# Recognizing a helical face of a phage connector protein

A binder at this site has to cover an uneven nonpolar surface, where small alanines and glycines lie beside bulky aromatic rings, while accommodating the charged residues around it. The target is a phage gp6-like head-tail connector protein from Rhizobiaceae, and the binder is a three-helix miniprotein of 65 residues. All structures and binding effects described here are computed, not measured.

Target sequence: MTEDFEMEAAVSLDAMIKRHIAALSATSEAVREWDERRAAGDVTNVAYSNALLEVTKEEEAARLRIVQHQPCDDRESGLKLAYIAAYLFATGGSLKQDEMEAVMRTAEPFT

Starting binder: MKRLLREFLEVARASARDPDSPEARRAYERWARRLVREYGEEAEERADETVRIGKRLLRRRKARQ

Modelled complex:
Amino acid sequence: MTEDFEMEAAVSLDAMIKRHIAALSATSEAVREWDERRAAGDVTNVAYSNALLEVTKEEEAARLRIVQHQPCDDRESGLKLAYIAAYLFATGGSLKQDEMEAVMRTAEPFT
Amino acid sequence: MKRLLREFLEVARASARDPDSPEARRAYERWARRLVREYGEEAEERADETVRIGKRLLRRRKARQ
Repeated sequence: MTEDFEMEAAVSLDAMIKRHIAALSATSEAVREWDERRAAGDVTNVAYSNALLEVTKEEEAARLRIVQHQPCDDRESGLKLAYIAAYLFATGGSLKQDEMEAVMRTAEPFT
Repeated sequence: MKRLLREFLEVARASARDPDSPEARRAYERWARRLVREYGEEAEERADETVRIGKRLLRRRKARQ
């Protein structure tokens, strides 16, 4: 018998956003730490590149989960748009064509 | 016809050109005010938290360049 009960109930958009925020924060901190290690000569270029790739994979996966989520009501639709706008504003990042199309489809049920 | 989506795209375009520009900030702030009116302050709080973290990451990347 495990110490925890099974907590894998349906994931809300709010929960997805919290996970992405945590992943973004972890990415920011890991980039700082690995850049410092590289500058100090403490790691190989290969180890540095692999570590950053792994960290960005988690942020990307969490982001794509939100982008591809179909909102279930008007509140989720607005929250999704607000969050993606904040992400783009914060990072200057572009969404791929497929990702932008997924975001645009959020508005179709409400027009 | 939905103006929220058009305003979203304005934020996206301005941010892709220069996320630190006054244009991008004005577009985002206009968007955020409308969002609070229609979807509540919780949506704005989540957005603001993401902006703080993302701007920190962006500044670190620019300093690296």

Each variant is built from the reference, the best design so far, and compared with it.

## L4N and L58R

The binder's L4, in helix 1, has no consistent partner, while its L58, in helix 3, rests on target T91. The double variant's predicted affinity rises far above that of the starting design.

N4 only grazes target G78 and L81. R58 keeps the T91 contact and hydrogen-bonds to the backbone of target A90. Arginine may suit the exposed carbonyls at this helix end, although its effect cannot be separated from that of N4. Both mutations are carried forward.

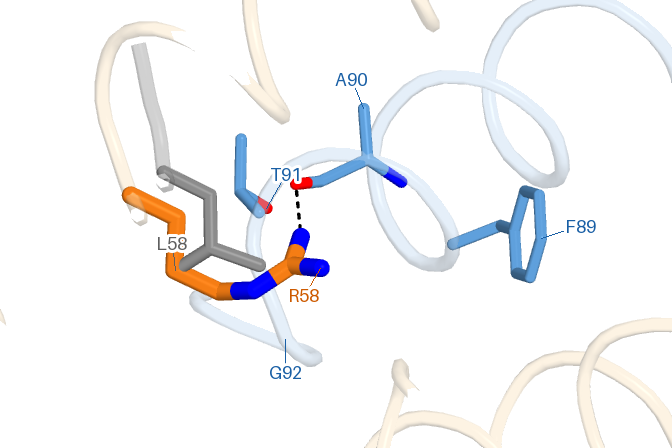
L58R, with the old side chain in gray, the new one in orange, and target F89, A90, T91 and G92 in blue. These views use one predicted model apiece and draw its polar contacts as dashes; the text counts only contacts that most of the models share.

## F8Y and R58P

Binder F8 sits among target L81, I84, A85, L88, M100 and V103, and binder R58 bonds to target A90. With F8Y and R58P, modelled binding weakens sharply.

Y8 loses target M100, and P58 trades its former partners for target V31. A hydroxyl in a nonpolar pocket and a proline in a helix could each be costly. Neither is kept.

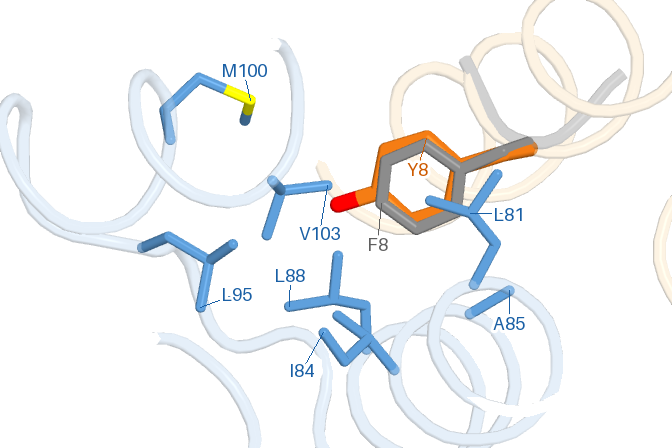
F8Y among target L81, I84, A85, L88, M100 and V103.

## A47L

A47, in binder helix 3, scarcely reaches target A86. Were the binder to take on A47L, the expected result would be a large improvement in binding.

L47 lies against target A82, Y83 and A86. The two alanines probably leave a hollow that leucine is long enough to fill. This variant becomes the reference.

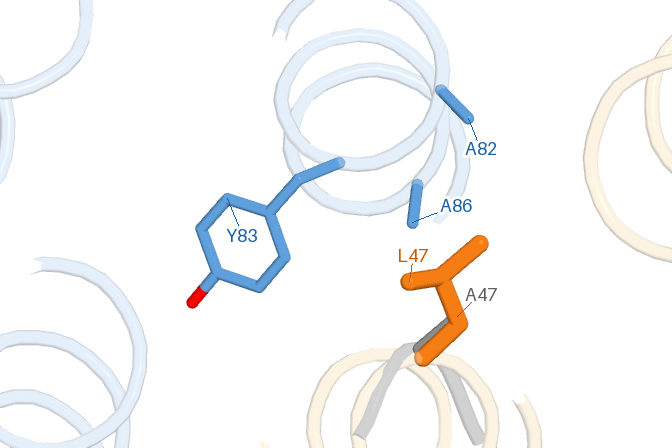
A47L beside target A82, Y83 and A86.

## A24W

A24, in binder helix 2, touches target F89. After A24W, the modelled interface is much less stable.

W24 still meets F89 but gains no new partner, and contacts farther along helix 2 rearrange. The bulky indole may push the helix out of position. Alanine stays.

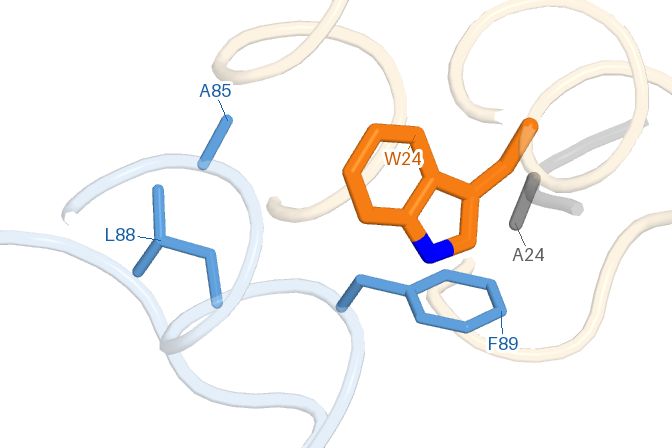
A24W near target A85, L88 and F89.

## F8A, S15V and L47I

Binder F8 fills its nonpolar pocket, S15 in the same helix skims target L88, F89 and G92, and binder L47 covers target A82, Y83 and A86. Following the three mutations, predicted affinity decreases greatly.

No reliable bound arrangement emerges, so new contacts cannot be assigned. Emptying the pocket is a plausible cause, though the two β-branched replacements may also strain their helices. The reference is unchanged.

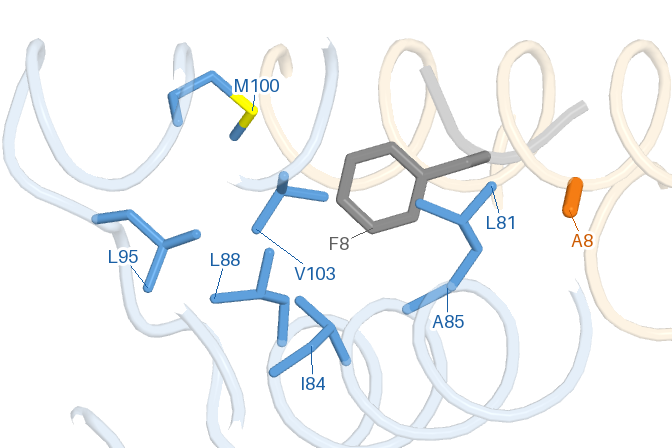
F8A among target L81, I84, L88, M100 and V103.

## Y28R and R58G

Y28, in binder helix 2, lies on target A86 and F89, while binder R58 meets target A90 and T91. The variant's computed affinity sinks far below that of the reference.

Its placement on the target is uncertain. Arginine brings charge to a nonpolar patch, and glycine removes a side chain and loosens helices, so either could be responsible. Both are dropped.

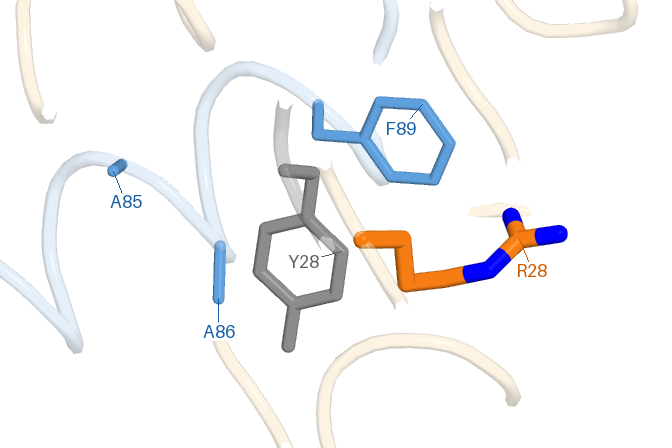
Y28R beside target A85, A86 and F89.

## A32Q and R58V

A32, in binder helix 2, touches target A82, and binder R58 bonds to the target backbone. With A32Q and R58V, predicted binding weakens.

Q32 finds no lasting partner. V58 still touches target T91 but cannot form the side-chain hydrogen bond. Either loss may matter, and the reference stands.

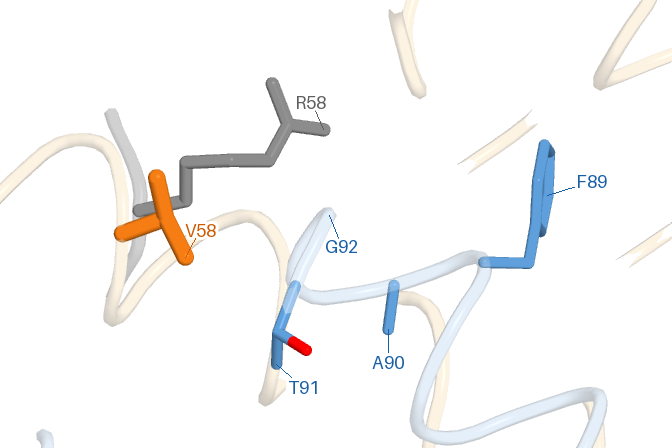
R58V near target F89, A90, T91 and G92.

## M1V and R46M

The binder's terminal M1 touches target S77 and F110. Its R46, in helix 3, forms a salt bridge with target D14 and lies along I17, K18 and I21. Adopting M1V and R46M would bring essentially no change in computed binding.

V1 moves to target T111, and M46 keeps the packing without the salt bridge. Relief of repulsion from target K18 may offset the lost attraction. Neither mutation is adopted.

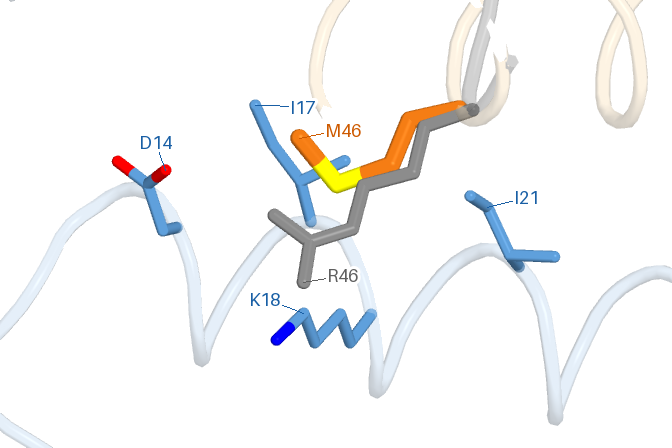
R46M beside target D14, I17, K18 and I21.

## Y28D, G54K and R60K

Binder Y28 covers target A86 and F89. In binder helix 3, G54 lightly brushes target L24, A90 and T91, and the binder's R60 rests on target V31 and R32. The interface after these mutations is predicted to be far less stable.

The variant has no dependable docked structure. Aspartate may be costly to bury, and lysine may not fit where glycine sat, but the individual effects are unresolved. None is retained.

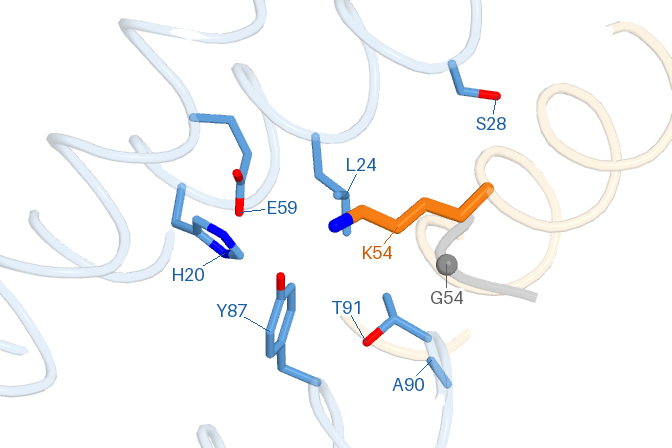
G54K, with the variant laid onto the earlier design's pose, near target L24, Y87, A90 and T91.

## P19R

P19, in the loop between binder helices 1 and 2, touches target G92. Following P19R, modelled affinity decreases steeply.

R19 still reaches G92, but distant binder residues lose contacts with target G78, A82 and A86. Proline's rigidity probably helps align the helices, and it stays.

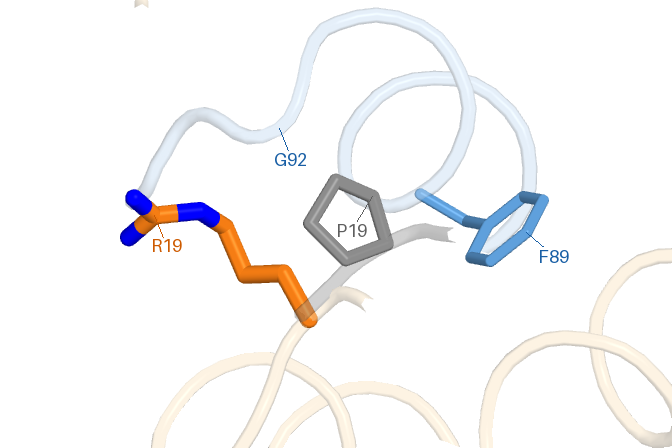
P19R near target F89 and G92.

## E49M

E49, in binder helix 3, leans on target I21. The E49M variant's predicted affinity falls below that of the reference.

M49 touches the same isoleucine, while binder M1 loses target F110. These contacts do not readily explain the decline. Glutamate is retained.

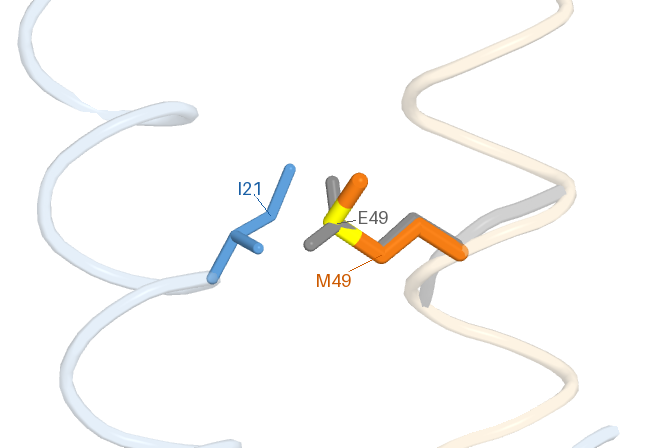
E49M beside target I21.

## A24V and Y39F

Binder A24 meets target F89, while Y39, at the other end of binder helix 2, lies on target R75, G78 and L79. With A24V and Y39F, computed binding weakens.

Both replacements keep those partners, but packing elsewhere on target G78, A82 and A86 is lost. Crowding at position 24 would echo A24W, though the missing hydroxyl could also contribute. The reference remains.

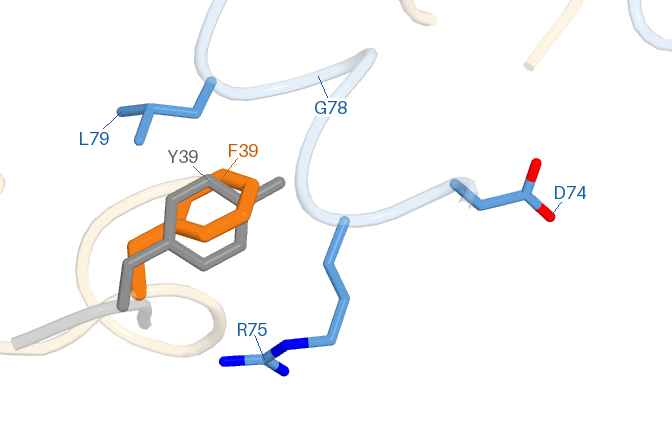
Y39F near target D74, R75, G78 and L79.

## Y39L and E49D

Binder Y39 spans target R75, G78 and L79, and binder E49 touches target I21. Were the binder to take on Y39L and E49D, the predicted result would be weaker binding.

L39 retains only target L79, and D49 makes no persistent contact. Shorter reach at either position may outweigh the new polar bonds from binder R60 to target S28 and E29. Neither mutation goes forward.

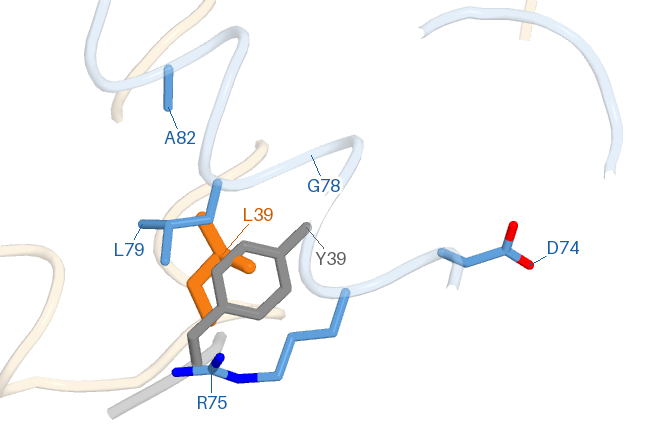
Y39L near target R75, G78, L79 and A82.

## W31F, L35V and Y39N

Along binder helix 2, W31 covers target L81, A82 and A85; L35 touches target G78; and Y39 meets target R75, G78 and L79. After the three mutations, the modelled interface is more stable.

F31 keeps the same partners, V35 adds target L79 and A82, and N39 hydrogen-bonds to target R75. Binder N4 now hydrogen-bonds to target D74 and S77. The smaller side chains may together let this end of the binder settle closer. All three enter the reference.

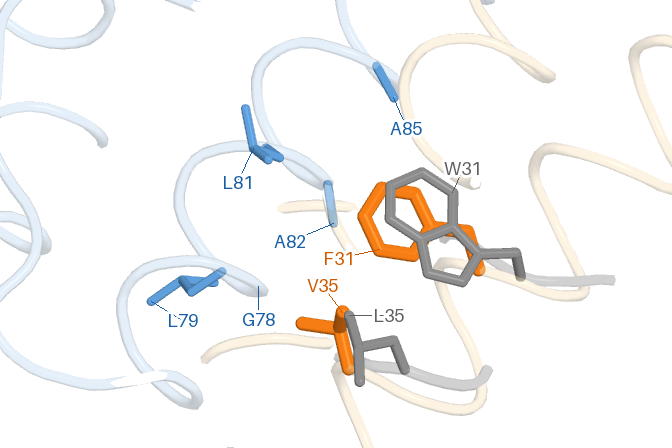
W31F and L35V against target G78, L79, L81, A82 and A85.

## L5K

L5, in binder helix 1, rests on target M104 and A107. Following L5K, predicted affinity is roughly maintained.

K5 keeps both contacts, probably using its methylene chain while its charge stays in water. The reference keeps leucine.

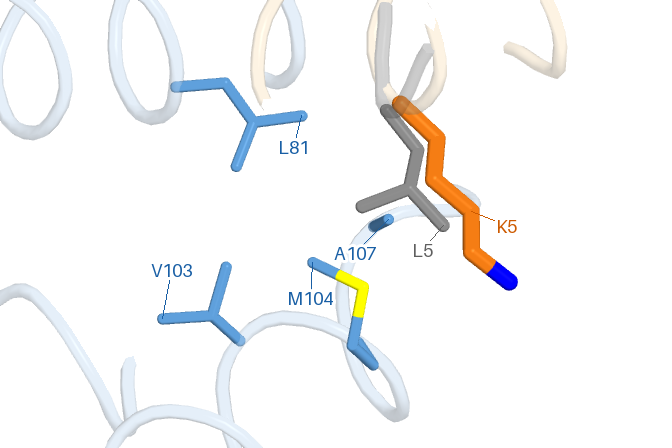
L5K near target L81, V103, M104 and A107.

## F31W, T50I and R58Q

Binder F31 covers target L81, A82 and A85. In binder helix 3, T50 hydrogen-bonds to target Y83 and touches A86 and Y87, while binder R58 rests on target T91. The triple variant's computed affinity drops below that of the reference.

W31 keeps its partners, I50 gives up the hydrogen bond while reaching target I21 and L24, and Q58 makes only glancing contact. Binder N4 also loses its bonds to target D74 and S77. Lost polar pairing plausibly outweighs the added packing, though no single mutation can be blamed. All three are set aside.

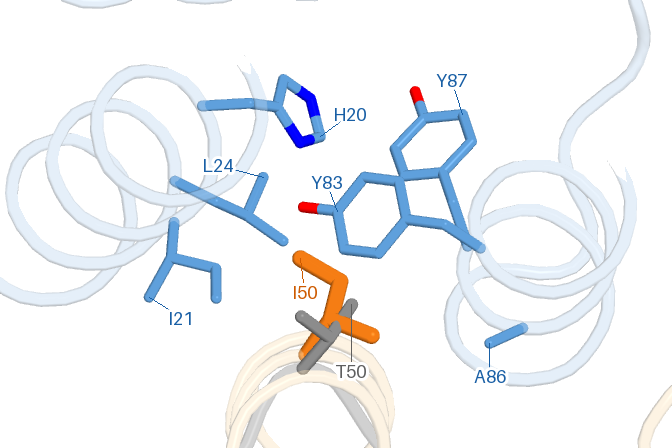
T50I among target I21, L24, Y83, A86 and Y87.

## What the target asks of a binder

The best design overall carries L4N, W31F, L35V, Y39N, A47L and L58R. It has a confidently modelled interface and is predicted to bind far better than the starting binder.

Final sequence: MKRNLREFLEVARASARDPDSPEARRAYERFARRVVRENGEEAEERLDETVRIGKRLRRRRKARQ

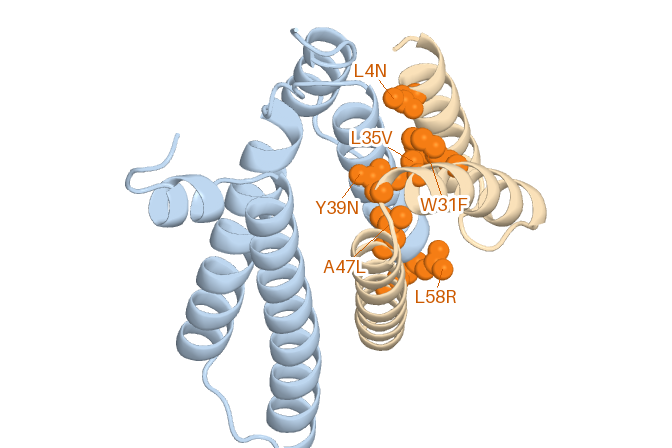
The final complex, with the target in pale blue, the binder in pale orange, and side chains that differ from the start as orange spheres.

The predictions favor close nonpolar coverage of the target helix from L81 to F89. On the binder, this means leucine at 47, the clearest single gain, supported by aromatic rings at 8, 28 and 31. Around that core they favor hydrogen-bonding side chains at binder positions 4, 39 and 50, a compact valine at 35 and arginine at 58. Apart from leucine at 47, these preferences rest on combined mutations.

The models also favor keeping the binder's rigid P19, small A24 and E49, while position 5 accepts leucine or lysine. They argue against bulk at binder position 24 and, less directly, against a long side chain at 54, charge at 28, loss of the ring at 8, and proline or glycine at 58.